# A three-helix minibinder against an Agrococcus SRPBCC family protein

The surface this binder covers on its target, an SRPBCC family protein from Agrococcus, is rich in acidic side chains, with tryptophans and a few arginines among them. It spans short helices, strands and loops. All structures and binding effects described here are computational estimates, and none has been measured.

Target sequence: MTQRATVWLTDWQVGDTGLAAAPGIEVEWRLSAPDVWTARLFGDPRSIDFELDTEVDAVPGRAVIVTRGLVEDVECVRVTRSPDGAAVDGSATTERVRSTLEMLEGDVMGYLVRLRVDAMTPDVT

Starting design, 64 residues: PPSPRLIHIVRVARRDLRRGRAKSPEALAKARAHHLRRLRSYPPGPIEANRRLWAAALREVRRA

Here is the predicted structure of the unmutated complex.
Amino acid sequence: MTQRATVWLTDWQVGDTGLAAAPGIEVEWRLSAPDVWTARLFGDPRSIDFELDTEVDAVPGRAVIVTRGLVEDVECVRVTRSPDGAAVDGSATTERVRSTLEMLEGDVMGYLVRLRVDAMTPDVT
Amino acid sequence: PPSPRLIHIVRVARRDLRRGRAKSPEALAKARAHHLRRLRSYPPGPIEANRRLWAAALREVRRA
Repeated sequence: MTQRATVWLTDWQVGDTGLAAAPGIEVEWRLSAPDVWTARLFGDPRSIDFELDTEVDAVPGRAVIVTRGLVEDVECVRVTRSPDGAAVDGSATTERVRSTLEMLEGDVMGYLVRLRVDAMTPDVT
Repeated sequence: PPSPRLIHIVRVARRDLRRGRAKSPEALAKARAHHLRRLRSYPPGPIEANRRLWAAALREVRRA
């Protein structure tokens, strides 16, 4: 039985780690619950199951699950911003891209990655 | 009240700016750029307290 999950990656995480995701690549990521307001970026409802967790400091109560899977699809997410720099709710657009490493124009805030999940192991440390 | 996630982000930013300031102008500049990018990737949502904290944090990082 195979499960699929949609994972939110932020632009800062990709830039900070050089993380490569592309269709056909197998990954093993630390995942946590997405921020409750990430979905509000999209005008049409999007199902976001997880967010990539690159936090090195312990966060009390934050559940992390180590997930191994095959990347099936990568979309970049662009937003518009208000004058104070905040992403405008409902403004997100998506475009399928070849990878998280693709050089992109515009205000990319993050990526939606669809995984075919092979394994999930709670990180209990 | 502001979200625990944003409170954590702001706490880490302040810590890293203090550490960078103590080390060198180059370390401070790197911490500032990193945390500006992180804050800009955060959607503060509709709650006024959260938006106020986010905006104040953004200004603080820019001025660091």

The binder's second helix lies against target Thr10, Asp11, Trp12 and Asp16 and reaches Arg81 and Asp107. The proline-rich loop that follows covers target Trp37 and Met109, while the first helix meets target Glu51 and the third meets Gly85 and Ala86. Each new design is made from the best so far, called the working design.

## V12A/R19E

V12A/R19E versus the starting design: stronger predicted binding. Both positions are in the binder's first helix, and neither holds a steady target contact before or after. Elsewhere, binder Arg51 gains a salt bridge to target Asp84. Alanine favors helices more than valine does, so the effect may be indirect, but the contacts do not identify a cause. This becomes the working design.

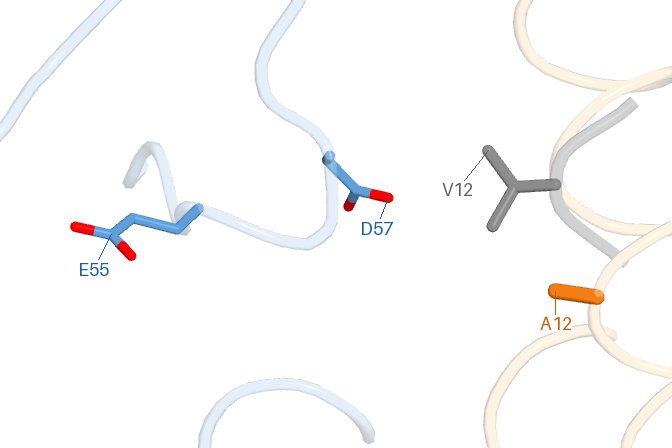
V12A near target Glu55 and Asp57, with the old side chain gray, the new one orange and target residues blue. Each close-up shows one of several predicted models, with close polar atoms joined by dashes; the text goes by what most predictions agree on, which may be fewer bonds.

## R37Q/P44A

R37Q/P44A does essentially nothing to predicted binding. In the second helix, glutamine gives up the salt bridge from binder Arg37 to target Asp11, but hydrogen-bonds to that residue's side chain and backbone and still rests against target Trp12. In the loop, Ala44 leaves target Ala86 and grazes Trp37, while binder Pro43 gains contact with target Asp35 and Thr38. Hydrogen bonding may be able to stand in for charge at position 37. Neither replacement is kept.

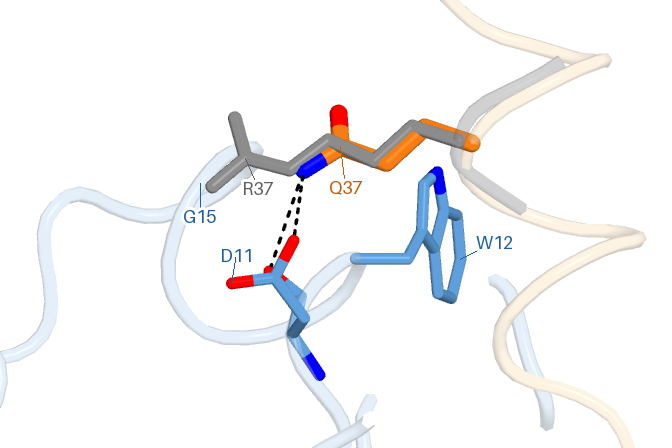
R37Q with target Asp11, Trp12 and Gly15.

## A33K/W54Q

With A33K/W54Q, the binder is predicted to bind more weakly than the working design. Position 33, in the second helix, stays clear of the target. In the third helix, binder Trp54 covers target Gly85 and Ala86, whereas glutamine reaches only Ala86. Despite some new packing nearby, the binder's Arg51 salt bridge, Ser41 hydrogen bond and Pro44 contact disappear. A flat ring probably suits this exposed stretch of backbone better than a flexible amide. The pair is dropped.

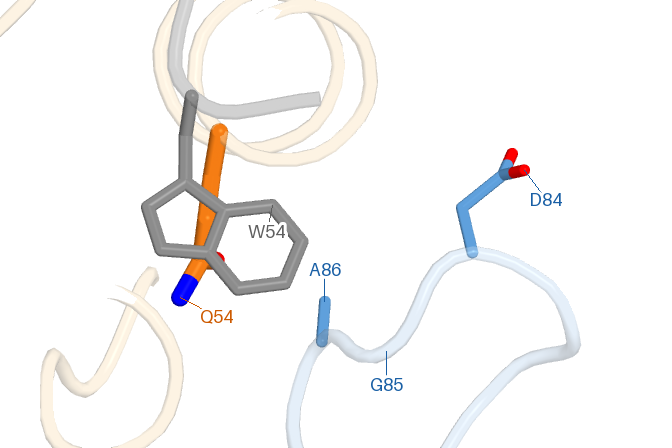
W54Q with target Asp84, Gly85 and Ala86.

## R5H/G45W

R5H/G45W against the working design: weaker, by prediction. Binder Arg5, in the first helix, forms salt bridges with target Asp35, Glu51 and Asp57. Histidine, shorter and mostly neutral, loses them and hydrogen-bonds to target Arg62 instead. In the loop, Trp45 adds contact with target Leu41 and Ala87, and binder Arg38 switches from target Asp57 to Glu55. The added bulk apparently does not make up for the lost charge pairing, and the design is set aside.

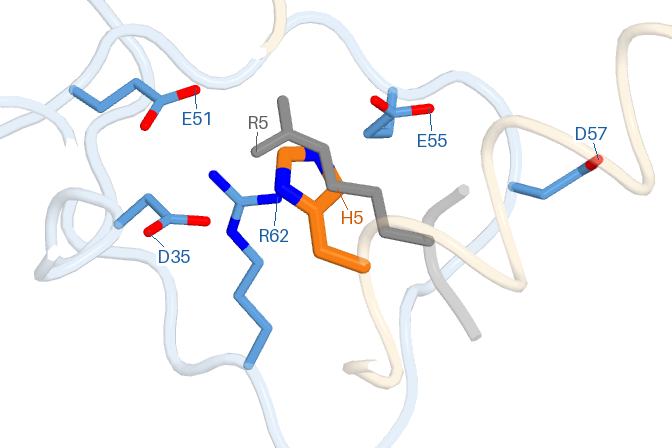
R5H with target Asp35, Glu51, Glu55, Asp57 and Arg62.

## R40I/P46F

The predicted effect of R40I/P46F is to reduce binding sharply. Binder Arg40, late in the second helix, ordinarily forms a salt bridge with target Asp107 and lies along target Arg81, held by a backbone hydrogen bond. Binder Pro46 rests on target Trp37 and Arg40. Isoleucine cannot pair with an acid and phenylalanine removes a loop constraint, but the variant has no reliable placement from which to separate these effects. It is discarded.

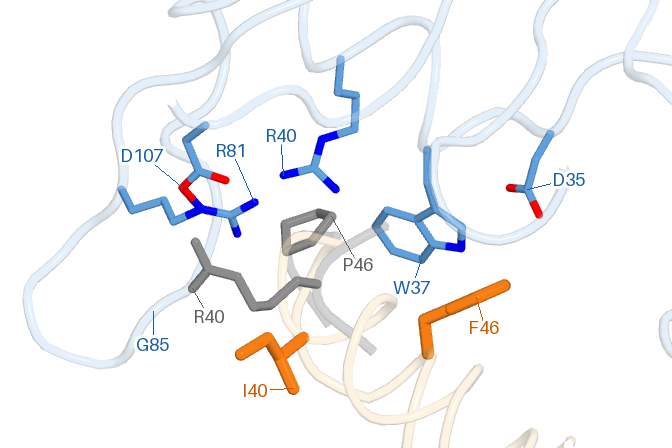
R40I/P46F with target Asp35, Trp37, Arg40, Arg81, Gly85 and Asp107.

## R5K/P44D

The R5K/P44D design is expected to bind less strongly than the working design. Lysine at binder position 5 keeps the salt bridge to target Glu51 but loses Asp35 and Asp57, and sits near the like-charged Arg62. Asp44 only skims target Trp37 and Ala86. Arginine's broad guanidinium group probably spans the acidic cluster better than lysine's compact tip, though the new loop charge may also cost something. Neither replacement is kept.

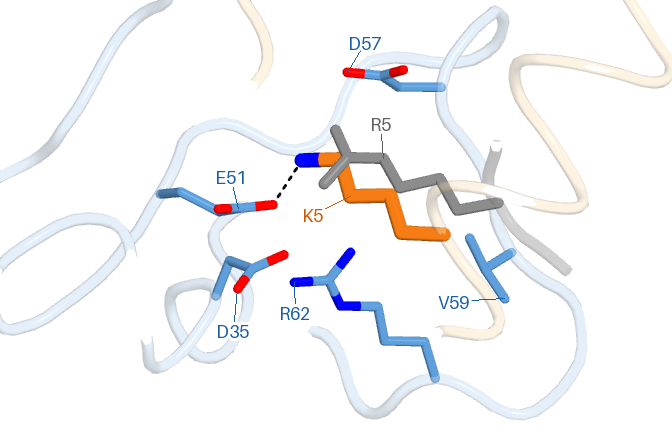
R5K with target Asp35, Glu51, Asp57, Val59 and Arg62.

## R40Y/S41D/P43G/G45Q

R40Y/S41D/P43G/G45Q versus the working design: far weaker in the prediction, with no dependable binding arrangement. Besides Arg40, this removes binder Ser41, which touches target Thr10 and hydrogen-bonds to the Trp12 backbone, and binder Pro43, which sits against target Trp37 and Met109. Gly45 has only a glancing contact to lose. Trading positive charge for negative and loosening the loop could both hurt. The working design stands.

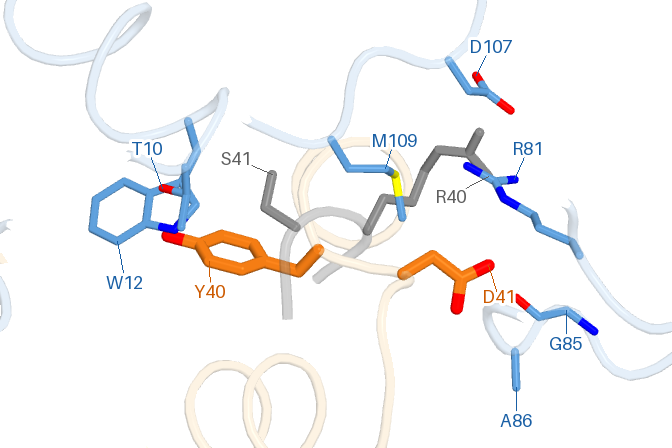
R40Y/S41D with target Thr10, Trp12, Arg81, Gly85, Ala86, Asp107 and Met109.

## S41W/Y42H/P44W/G45Y

S41W/Y42H/P44W/G45Y greatly reduces predicted binding, and the complex cannot be modelled with confidence. Large rings replace the binder's small Ser41, Pro44 and Gly45 where the second helix turns into the loop, close to target Thr10, Ala86 and Trp37. Binder Tyr42 only brushes target Asp35 and Met109 to begin with. Crowding or a distorted turn is a plausible cause, and none of the replacements is retained.

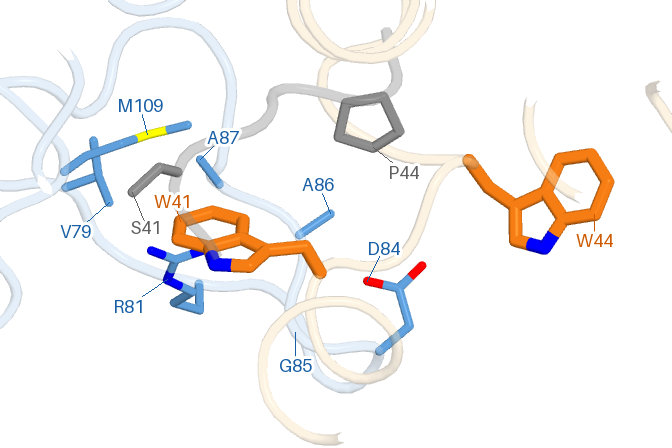
S41W/P44W laid onto the earlier design's pose, with target Val79, Arg81, Asp84, Gly85, Ala86, Ala87 and Met109.

## R37Y/R38L

With R37Y/R38L, the binder is predicted to bind much more weakly, and its position becomes uncertain. Both binder arginines lie against target Trp12, with Arg37 pairing to target Asp11 and Arg38 to Asp57. Tyrosine and leucine offer nonpolar surface but no charge. Since the earlier Gln37 design holds up without that residue's charge, the trouble may lie in side-chain shape or at position 38. The pair is dropped.

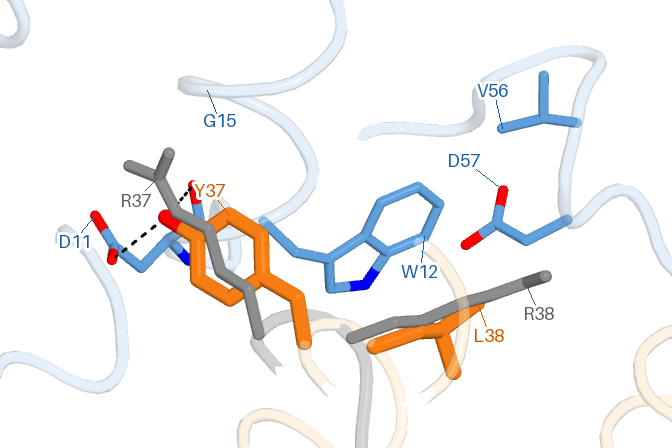
R37Y/R38L with target Asp11, Trp12, Gly15, Val56 and Asp57.

## R37K/R40M/Y42R/R51K

R37K/R40M/Y42R/R51K against the working design: a large predicted loss, again without a trustworthy pose. The lysines preserve charge but alter the groups that meet target Asp11 and Asp84, and Arg42 puts a charge into the binder's loop. Met40 keeps a long side chain but cannot form the salt bridge to target Asp107. That loss is a reasonable suspect, though it is not isolated. The design is discarded.

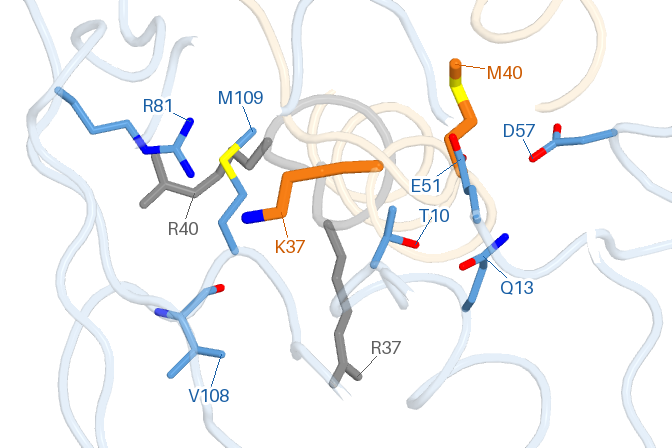
R37K/R40M laid onto the earlier design's pose, with target Thr10, Gln13, Glu51, Asp57, Arg81, Val108 and Met109.

## R5K/R38M

What R5K/R38M does to predicted binding is reduce it. Binder Lys5 again pairs only with target Glu51. Met38 keeps the contact with target Trp12 but cannot pair with Asp57, so neither position now holds that aspartate. Hydrogen bonds from binder His34 and Ser41 to target Trp12, and from binder His8 to target Val56, also vanish. The arginines may help seat their neighbors, and both stay.

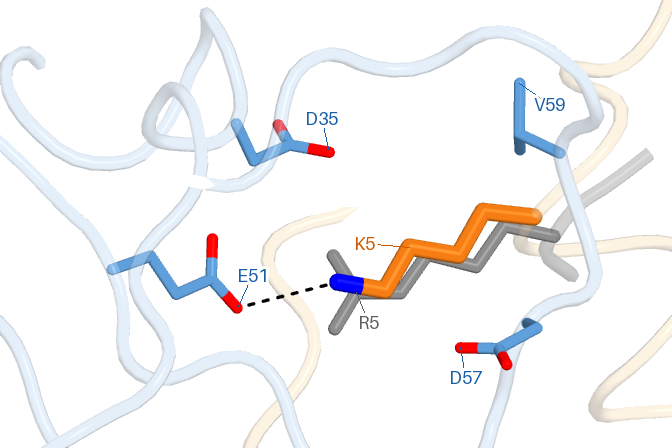
R5K with target Asp35, Glu51, Asp57 and Val59.

## K23R/W54F

The K23R/W54F design is predicted to bind more strongly than the working design. Position 23, in the first helix, makes no lasting target contact with either side chain. Phe54 still covers target Gly85 and Ala86, and binder Ala55 and Leu58 now meet target Asp84 and Gly85, respectively. The smaller ring may let the third helix settle closer to this loop, although K23R could contribute indirectly. Both replacements enter the working design.

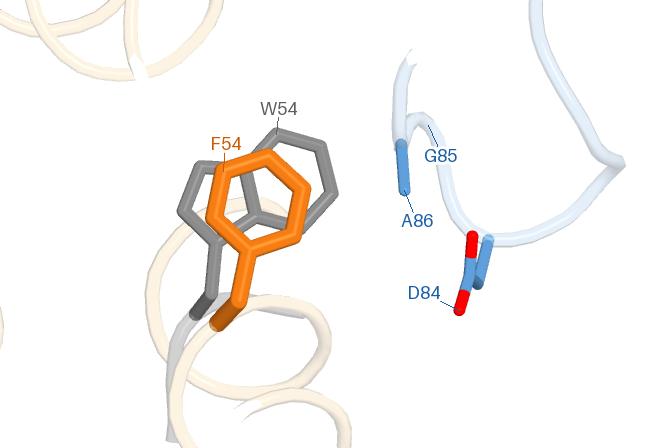
W54F with target Asp84, Gly85 and Ala86.

## R40Y/G45L

R40Y/G45L versus the working design: much weaker computed binding, with no well-defined complex. Tyrosine at binder position 40 cannot supply the charge that pairs with target Asp107. Leucine replaces a loop glycine that scarcely meets target Trp37. The earlier Trp45 design still docks, which points toward position 40 as the larger problem without proving it. The pair is set aside.

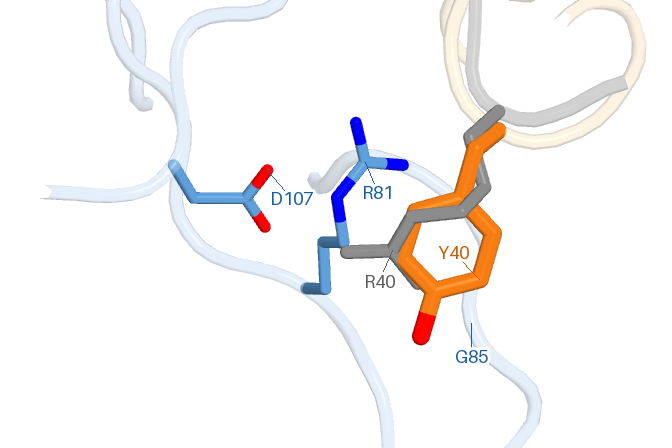
R40Y with target Arg81, Gly85 and Asp107.

## Y42H/R51A

Y42H/R51A lowers predicted binding. Binder His42 makes the same faint contacts with target Asp35 and Met109 as tyrosine. Ala51, in the third helix, loses the salt bridge to target Asp84 and makes no steady contact in its place, while binder His8 gains one with target Ala58. The missing salt bridge is the likeliest explanation, and neither replacement is kept.

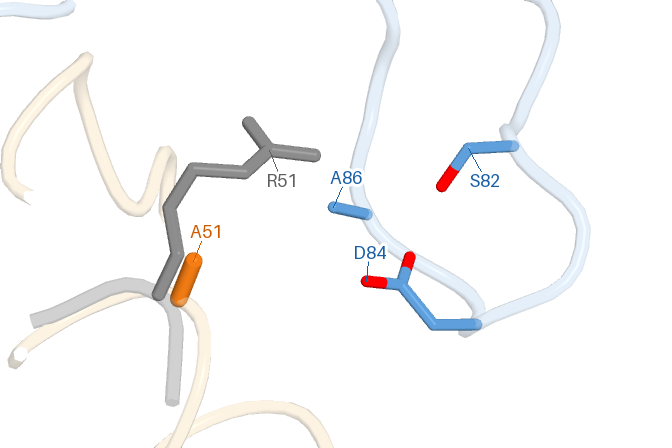
R51A with target Ser82, Asp84 and Ala86.

## R40E/Y42L

With R40E/Y42L, the binder is expected to bind far more weakly. Binder Glu40 retains the backbone hydrogen bond and packing with target Arg81 but loses the salt bridge to Asp107, and Leu42 just grazes target Met109. Binder Pro43 shifts off Met109, and binder Arg51 loses target Asp84. An acid might seem a natural partner for target Arg81, yet pairing with Asp107 appears to matter more. The working design is unchanged.

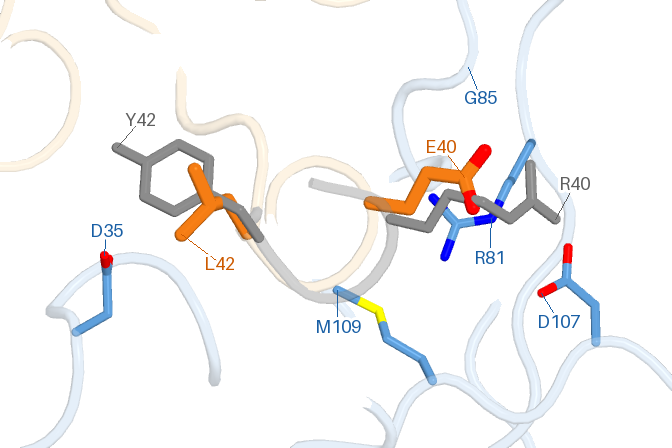
R40E/Y42L with target Asp35, Arg81, Gly85, Asp107 and Met109.

## R38L/L58M

R38L/L58M against the working design: far weaker by prediction, with no reliable docking. Binder Arg38 lies against target Trp12, and binder Leu58 against target Gly85. Both Leu38 designs fare worse than the Met38 design, suggesting that a long, unbranched chain fits beside Trp12 better, with arginine's charge a further benefit. Each has an accompanying replacement that could share the blame. The pair is dropped.

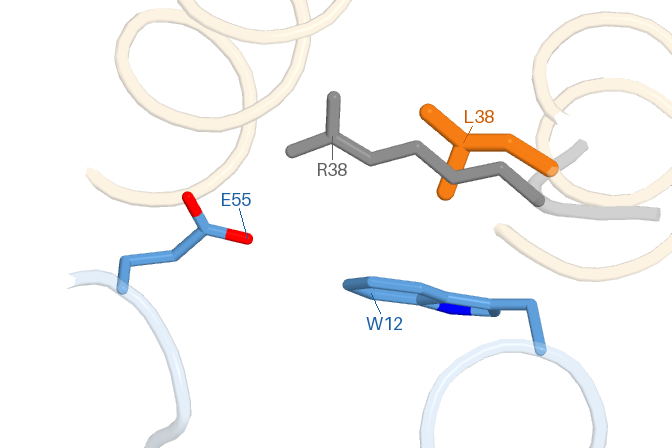
R38L with target Trp12 and Glu55.

## I47H/F54Y

I47H/F54Y leaves predicted binding essentially unchanged. His47, in the binder's loop, touches target Trp37 more lightly than isoleucine does. Tyr54 keeps target Ala86 but not Gly85, and binder Ala55 loses target Asp84. These contacts seem dispensable here, so the earlier Gln54 result may reflect the missing ring more than the Gly85 contact itself. Neither replacement is carried forward.

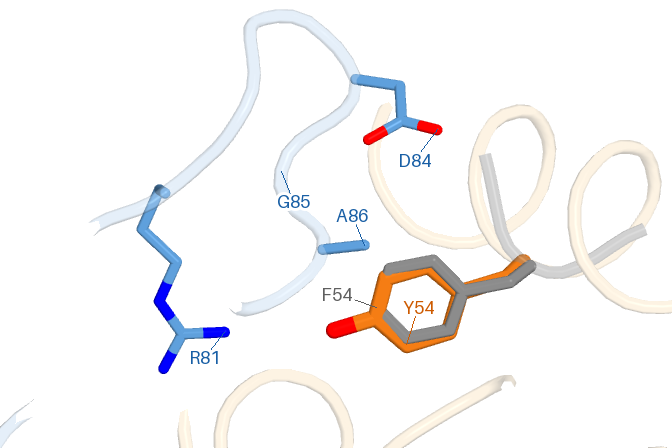
F54Y with target Arg81, Asp84, Gly85 and Ala86.

## G20A/I47E/E48P/R62E

The G20A/I47E/E48P/R62E design is predicted to bind more strongly than the working design. Glu47 gives up isoleucine's contact with target Trp37, and binder positions 20, 48 and 62 stay off the target throughout, so direct contacts do not explain the gain. Alanine may steady the first helix, and proline may suit the start of the third. No single replacement can be credited, and all are kept.

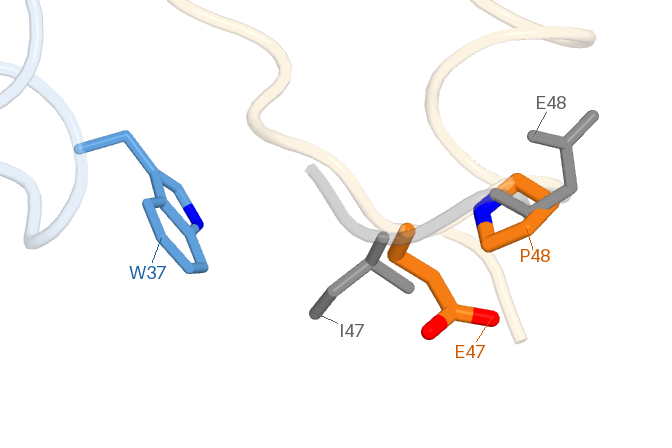
I47E/E48P with target Trp37.

## The resulting design

The best design overall carries V12A/R19E/G20A/K23R/I47E/E48P/W54F/R62E. Its interface is modelled with confidence, and its predicted binding is far stronger than that of the starting design.

Final sequence: PPSPRLIHIVRAARRDLREARARSPEALAKARAHHLRRLRSYPPGPEPANRRLFAAALREVERA

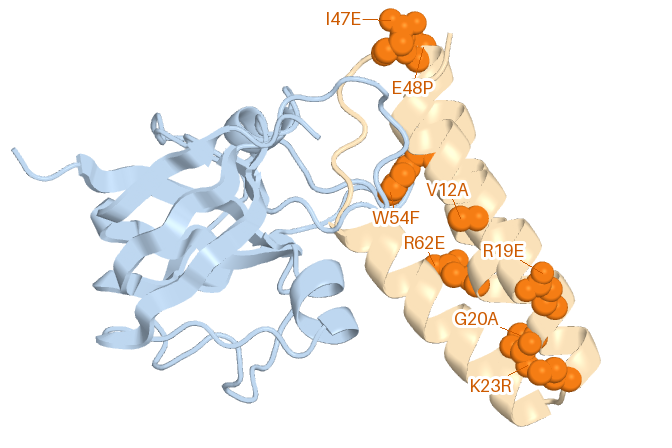
The whole final complex, with the target pale blue, the binder pale orange and side chains that differ from the start as orange spheres.

## What this target wants from a binder

The predictions favor arginines that reach the target's acids: binder Arg5 to Asp35, Glu51 and Asp57, binder Arg40 to Asp107, and binder Arg51 to Asp84. Every design lacking Arg40 fares far worse, although each also carries other replacements. Around target Trp12, the modelled interface uses binder His34, a long Arg38 and a small, hydrogen-bonding Ser41. Binder position 37 suits arginine or glutamine, both of which hydrogen-bond to target Asp11.

The favored loop is compact, with binder Pro43 and Pro46 against target Trp37, while position 47 needs no target contact. Over target Gly85 and Ala86, binder position 54 does best with an aromatic ring, with phenylalanine in the best design and binder Leu58 alongside.

The predictions argue against lysine or histidine at binder position 5, nonpolar replacements at 38, neutral or acidic residues at 40, alanine at 51 and crowding the loop with large rings. They favor preserving the charged contacts while exploring positions away from the interface, where most of the retained replacements lie.